Improving a nanobody against an HTH arsR-type domain-containing protein

The target is an HTH arsR-type domain-containing protein from Desulfurococcaceae: MAVDQHPLKEVTLKIRELGLCSAIPPIQDIDKTLHLPSESLENPLKLLRSVLEPTRFKILYLLHQSPLPTCVIAYILKQDRTLISHHLTKLMELNLVEVKRVKRFNIYSLTERGTTIVGKVLELFKEITHPPEV

The starting nanobody, numbered sequentially rather than by an antibody scheme, is: QVQLQESGGGLVQAGGSLRLSCAVSGSISRFPFMDWYRQAPGKQRELVASLSLGGIAKYADSVKGRFTITRDNAKNTVYLQMNSLKPEDTAVYYCHAFDLTIGGTIIPLHYWGQGTQVTVSS

Co-folded model of the target and the binder:
């Protein structure tokens, strides 16, 4: 059922049998076997979806610039404090954000892992929105 | 709108040095990346050096060990120190800033300078 390997010779025979293409597709290397790891991909994709959630990414971007308490984050993002606190909890569960008590405030900051991941996402944003060199 | 102005280009002998400056009309500490690009005649514009907010510098392979990108946040200026110049370094050099606006929608913004000519003679 969940097959990780897809030999293109067998796939093209099955496509012809099922009538899925109107003609035999031009495959560059028909002897190649494609690999699609089904289960090992879910955990990294879930992490990326969580980081790229718009409110969570905005929180991460603010913390990339400065440690902040919840009330400041909520004010800047124009969001409810309870919602921001929920997002911060999720980010701490992912080990992207940490908290320290400073006087009477809980001050949130990026972990080393969080700093690295936010930096790489920002690099990706720059690349996506800038034409690649030919 | 943010404006970038390059200076410091010119004619230099092979093996020589130049320092390019990019004056920015706003605070450079807000930009996730400040970059230098170059474009030689008949070629595509290419990334030469990139400097992140965290101070991480990255370089094209062709310039590693010879070029250094730095910034002065107090002067809102980014520099490219170019040493051991070669004729193949001849190009127009562009300052570039990447920004990210955060509001209802996350919008990437790219700001470009007008460029400064660097000519390396053999």

All structures here are computed, not measured, as is every verdict on whether a mutation raises, lowers or preserves binding.

1. The first mutant carries F33W, L53F and I106T, and predicted affinity falls steeply from that of the starting design, our parent. In the parent, F33 in CDR1 lies against target L122, E123 and K126, L53 in CDR2 grazes target H64, and I106 in CDR3 rests on target K58. Two side chains grow, while the third becomes smaller and more polar. The mutant cannot be placed reliably on the target, so we cannot tell which change does the harm.

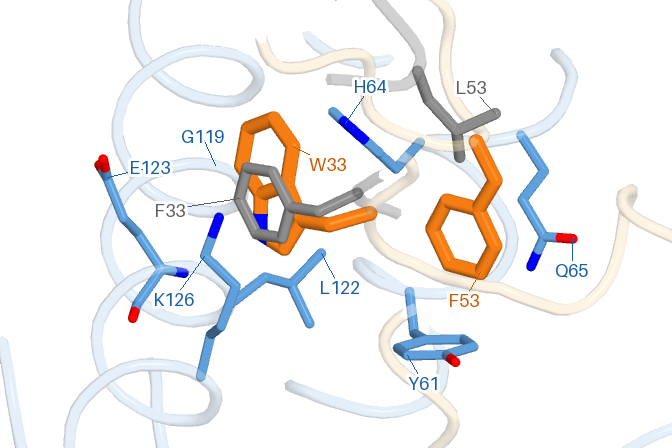
F33W and L53F are shown near target H64, Q65, L122, E123 and K126, with old side chains gray, new ones orange and target residues blue. These views use one predicted model apiece and draw its polar contacts as dashes; the discussion ignores those that don't recur across predictions.

2. P32I, F98I and I102Q together are predicted to weaken binding greatly. The parent's P32 in CDR1 touches target Y61, while in CDR3, F98 meets target F125 and K126, and I102 meets target K58 and Y61. The mutant has no dependable bound structure. Removing an aromatic ring and putting an amide in place of a hydrocarbon plausibly spoils this largely nonpolar packing.

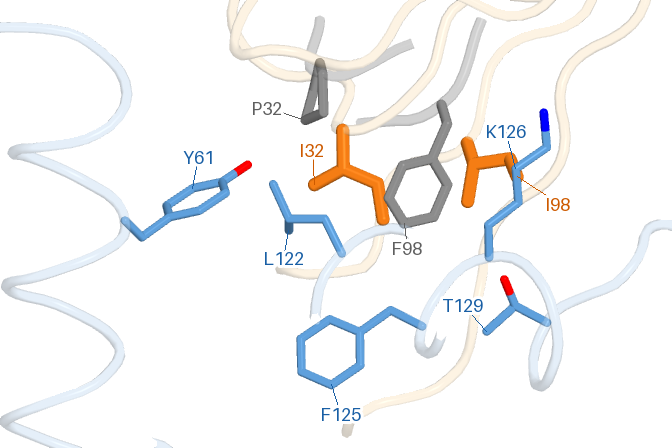
F98I and P32I appear with target Y61, L122, F125 and K126.

3. With D35G and F98P, the nanobody is predicted to bind far worse. D35 in CDR1 forms a salt bridge to target K126, which glycine cannot make. Proline removes the ring that lies on target F125 and K126, and may also distort the base of CDR3. The new contacts are uncertain, but both mutations take a partner from the same lysine.

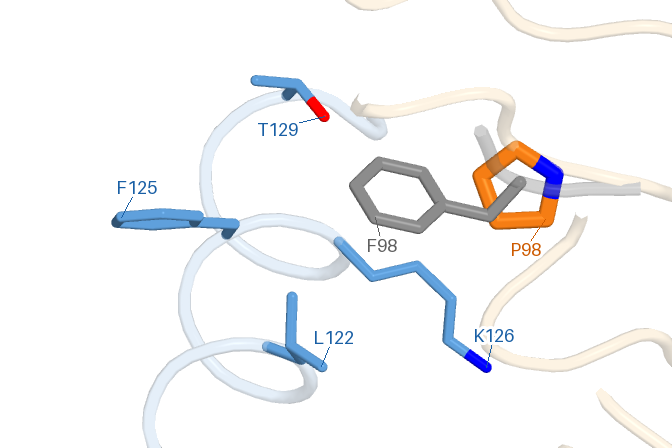
F98P is laid onto the parent's pose beside target L122, F125, K126 and T129.

4. S29D and G54R are introduced, and predicted affinity rises. Position 29 in CDR1 makes no lasting contact as either serine or aspartate. G54 in CDR2 makes none either, but R54 hydrogen bonds to the backbone of target H64 and lies against target H64 and T115. Arginine's reach and hydrogen bond donors make it the likelier source of the gain, although the two mutations are not tested apart. This mutant becomes the parent.

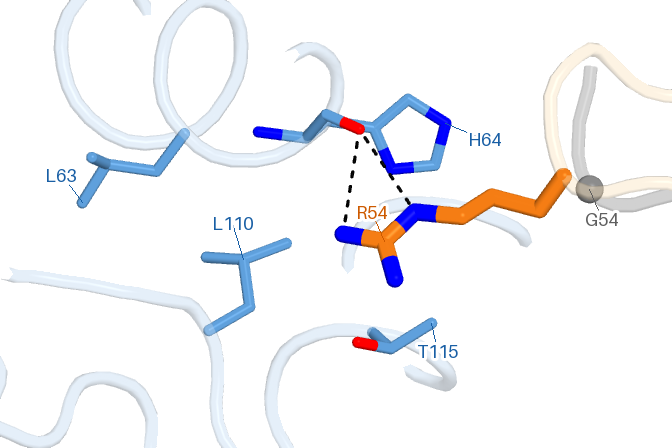
G54R is drawn with target L63, H64, L110 and T115.

5. P32I with F98Y gives reduced predicted binding. I32 keeps proline's contact with target Y61 and adds target L122, while Y98 meets target F125 and K126 as phenylalanine does. Binder K58 also gains packing against target E123. These contacts do not explain the loss. An awkwardly buried tyrosine hydroxyl is one possibility, but the broader lesson is that extra contacts need not mean higher predicted affinity.

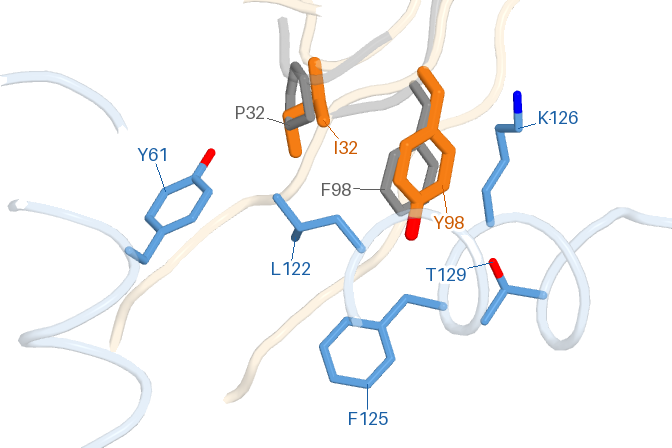
F98Y and P32I are seen beside target Y61, L122, F125 and K126.

6. Predicted affinity decreases sharply with R54E and F98P. Glutamate is shorter than arginine and cannot donate its hydrogen bond to the backbone of target H64. Proline again removes the ring facing target F125 and K126. No trustworthy complex emerges, as in mutant 3, which casts suspicion on the shared F98P without isolating it.

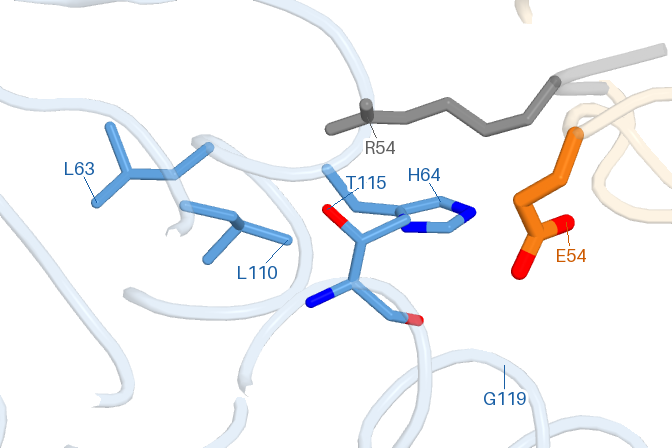
R54E is shown with target L63, H64 and T115.

7. The F98Q, H110F mutant is predicted to bind much worse. In the parent, H110 in CDR3 hydrogen bonds to both the side chain and backbone of target T129, and nestles against target T129, H130 and P131. Phenylalanine keeps a ring but cannot make those bonds, while Q98 brings a polar group to the site facing target F125. The mutant's placement is unresolved, but each position probably loses the chemistry its neighbors suit.

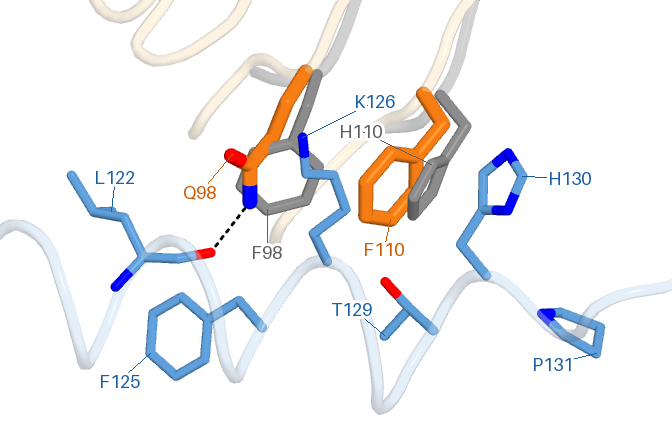
H110F and F98Q appear among target F125, K126, T129, H130 and P131.

8. Combining D35L with L53F is predicted to weaken binding severely. Leucine is close to aspartate in size but has no charge to pair with target K126. L53, which rests on target Q65 in this parent, becomes a bulkier ring. With no reliable model of the complex, both a lost salt bridge and crowding in CDR2 remain possible causes.

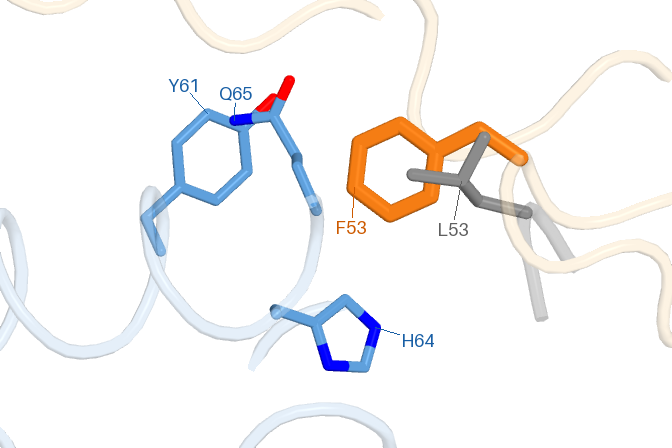
L53F is drawn beside target Y61, H64 and Q65.

9. With I102Y and G104I, both in CDR3, predicted affinity falls. I102 lies against target K58 and Y61, whereas Y102 holds no stable contact. Position 104 only brushes target K58, whether glycine or isoleucine. The loop thus gains bulk while losing packing, which suggests that fit matters more here than size.

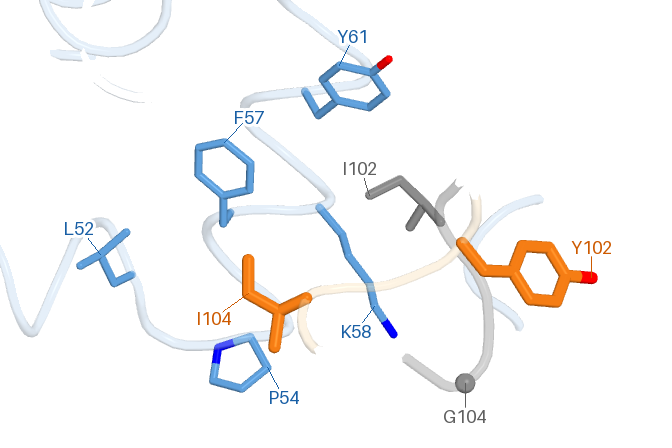
I102Y and G104I are shown near target P54, F57, K58 and Y61.

10. Predicted binding is reduced by R54I and H110S. I54 still touches target H64, but loses arginine's hydrogen bond to that backbone and its contact with target T115. S110 only grazes target T129, where histidine makes two hydrogen bonds, and binder W112 loses contact with target H130. Serine is polar but apparently too short to stand in for histidine. Either mutation could contribute to the loss.

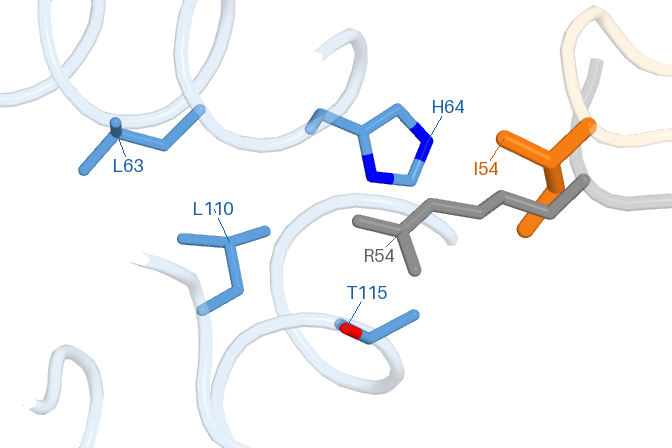
R54I appears with target L63, H64, L110 and T115.

11. D35W and G104E make predicted affinity fall a long way. Tryptophan puts a large neutral ring where a small carboxylate pairs with target K126. Glutamate at 104 might seem a good partner for target K58, which the parent's glycine just touches. However, the mutant has no well-defined bound position, so nothing supports such a compensating salt bridge.

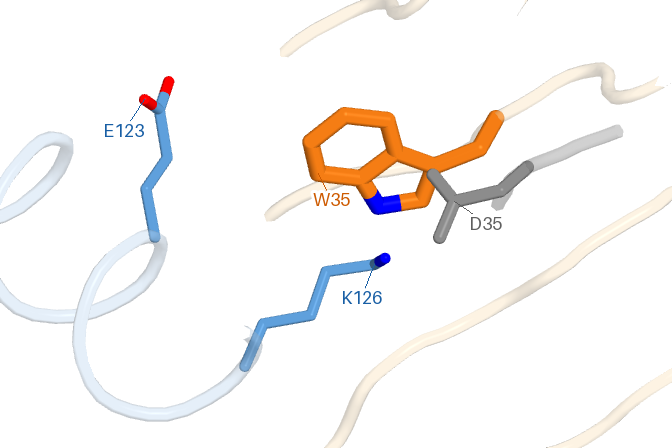
D35W is seen with target E123 and K126.

12. The triple mutant D35E, S50D, L53V is predicted to bind far worse. In the parent, target K126 forms a salt bridge with D35 and a hydrogen bond with S50 in CDR2, while L53 meets target Q65. More negative charge beside a lysine sounds attractive, yet no convincing complex results. Two nearby carboxylates may repel each other, glutamate may be too long, or valine may fall short of target Q65.

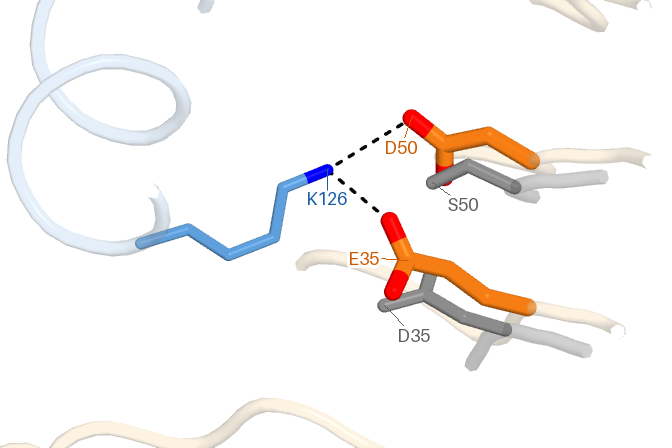
D35E and S50D are drawn with target K126.

13. With F33R and F98Y, predicted binding is greatly reduced. Arginine could in principle pair with target E123, but it replaces a ring lying on target L122, E123 and K126 and brings positive charge near that lysine. The new contacts cannot be assigned. F98Y accompanies a smaller loss in mutant 5, hinting that F33R adds damage, although the comparison is indirect.

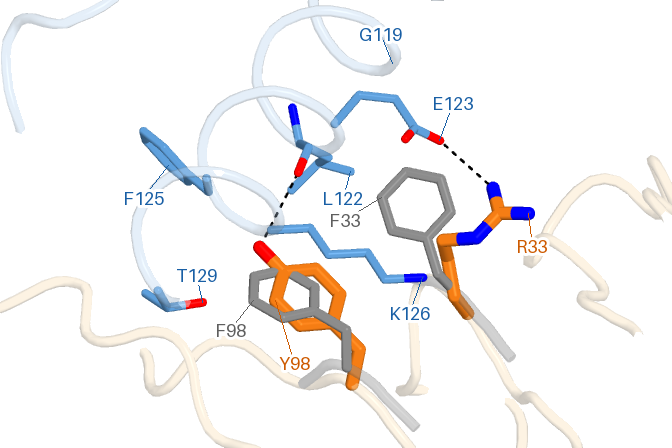
F98Y and F33R are shown among target L122, E123, F125 and K126.

14. F33L, D35N and F98W are combined, and predicted affinity decreases steeply. Each swap looks conservative, but all three parent residues contact target K126. Leucine gives up a flat ring, asparagine gives up the charge, and tryptophan needs more room beside target F125. The mutant cannot be positioned with confidence, suggesting that the site around this lysine depends on precise shape and charge.

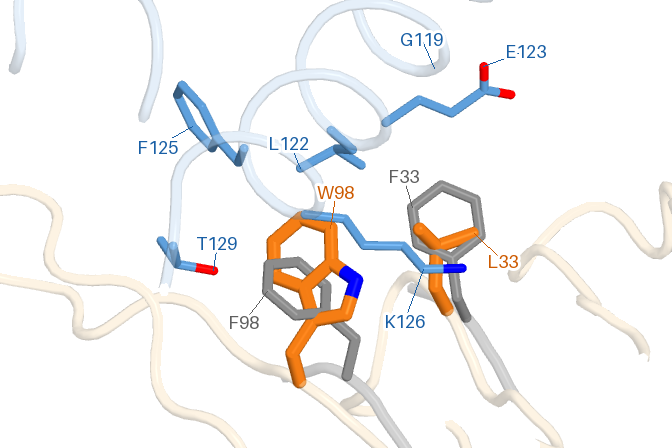
F98W and F33L appear beside target L122, E123, F125 and K126.

15. I102E, G103I and H110S are predicted to weaken binding by a wide margin. None of the three positions keeps a stable contact. Gone are the packing of I102 on target K58 and Y61, the hydrogen bond from the G103 backbone to target K58, and the bonds from H110 to target T129. Glutamate forms no replacement salt bridge. CDR3 lets go of two separate target patches, which may explain the size of the loss.

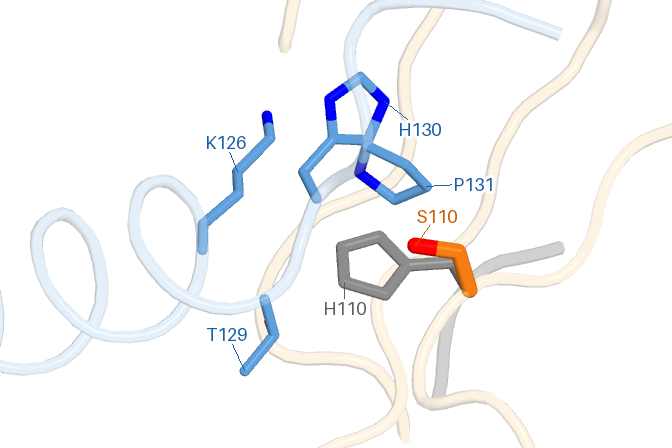
H110S is drawn with target K126, T129, H130 and P131.

16. Predicted affinity increases with P32V and P108A. V32 retains target Y61 and adds target L122, while A108 in CDR3 touches target T129 as proline does. The backbone hydrogen bond to target K58 passes from G103 to I102, which trades packing on that lysine for target L62. Framework Q39 also gains a hydrogen bond to target E133. Removing two prolines may let the loops settle differently. Reaching target L122 is no guarantee, since I32 does so in mutant 5. Both mutations join the parent.

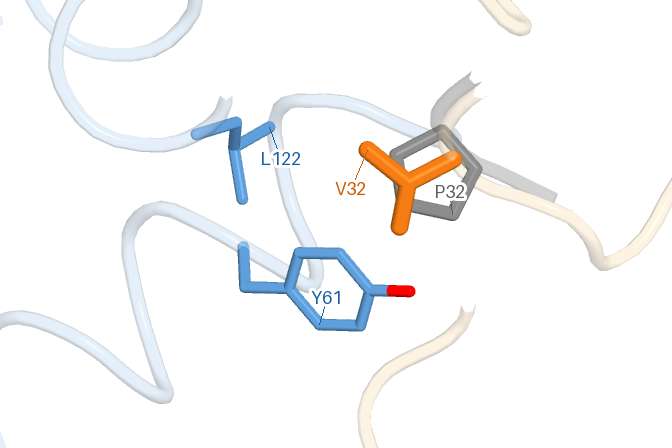
P32V is shown beside target Y61 and L122.

17. Adding I56N, D99T and T101D is predicted to strengthen binding. In CDR3, D99 only grazes target Y61, whereas T99 hydrogen bonds to it. Positions 56 in CDR2 and 101 in CDR3 have no lasting contact before or after. Elsewhere, L100 gains target L122 and I102 regains packing on target K58, while Q39 loses its bond to target E133. A neutral hydroxyl may suit the surroundings of target Y61 better than a carboxylate, but the gain belongs to the three mutations together. All are carried forward.

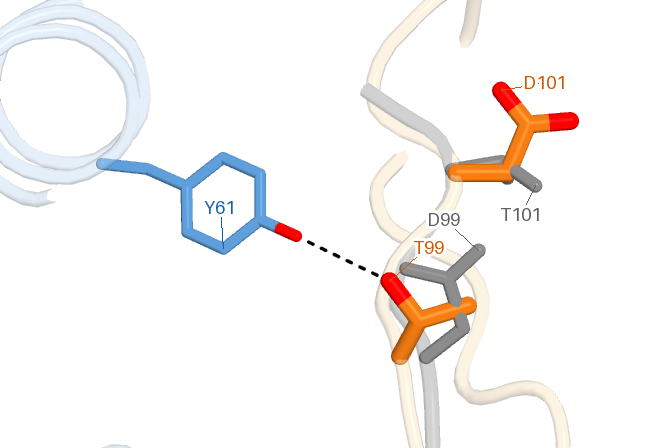
D99T and T101D appear with target Y61.

18. The L100F, I102W, H110I mutant is predicted to bind much worse than this parent. L100 in CDR3 spans target F57, Y61, L122 and F125, but F100 keeps only the last two. W102 touches target F57, K58 and Y61, yet loses target L62 and its own backbone's bond to the lysine. I110 retains only packing on target T129, without histidine's hydrogen bonds. Binder H96 also leaves target K126, and T99 loses its bond to target Y61. Larger or greasier side chains seem to disturb a closely fitted loop, and the parent is kept.

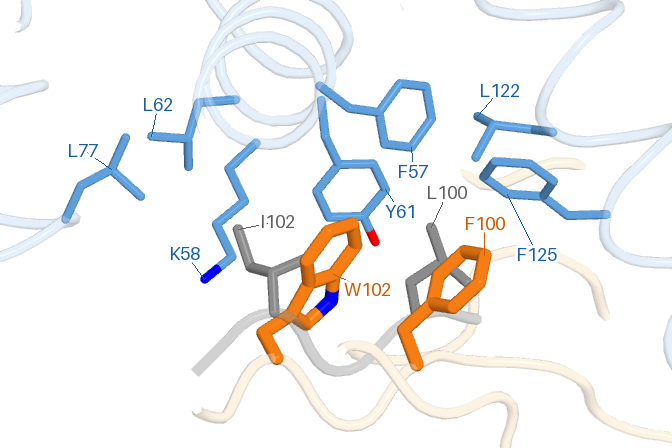
I102W and L100F are drawn among target F57, K58, Y61, L62, L122 and F125.

The best design is mutant 17, which carries S29D, P32V, G54R, I56N, D99T, T101D and P108A. It is predicted to bind far better than the starting nanobody, with moderate confidence in the modelled interface. Its sequence is: QVQLQESGGGLVQAGGSLRLSCAVSGSIDRFVFMDWYRQAPGKQRELVASLSLRGNAKYADSVKGRFTITRDNAKNTVYLQMNSLKPEDTAVYYCHAFTLDIGGTIIALHYWGQGTQVTVSS

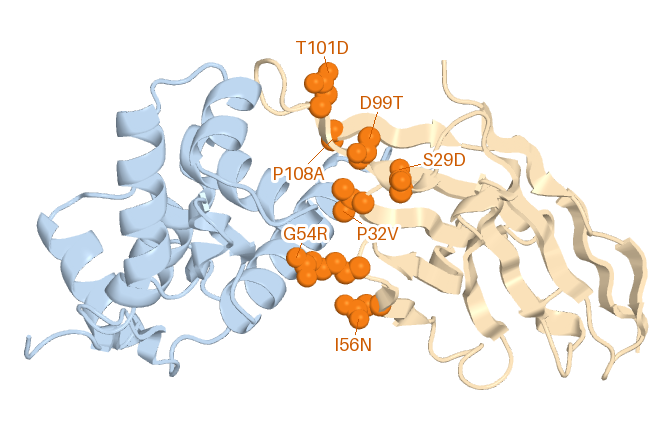
The whole final complex shows the target in pale blue and the binder in pale orange, with side chains that differ from the start as orange spheres.

The predictions favor a binder that surrounds target K126, with phenylalanines at 33 and 98, a short acidic side chain at 35 and a small hydroxyl at 50, while binder K58 pairs with target E123. They favor moderately sized aliphatic residues, V32, L100 and I102, on the patch formed by target F57, Y61, L62, L122 and F125, with the CDR3 backbone bonding to target K58. Hydrogen bonds complete the preferred interface: a long arginine at 54 reaches target H64, threonine at 99 meets target Y61, and histidine at 110 holds target T129, which a small alanine at 108 also touches.

The predictions disfavor mutants that remove the charge at 35 or crowd it with another acid, replace either phenylalanine or H110, or put large rings at 100 and 102 or polar groups at 102. Because every mutant combines several mutations, these preferences are inferences from combinations, firmest at positions 35, 98, 102 and 110, where varied replacements repeatedly accompany lower predicted affinity.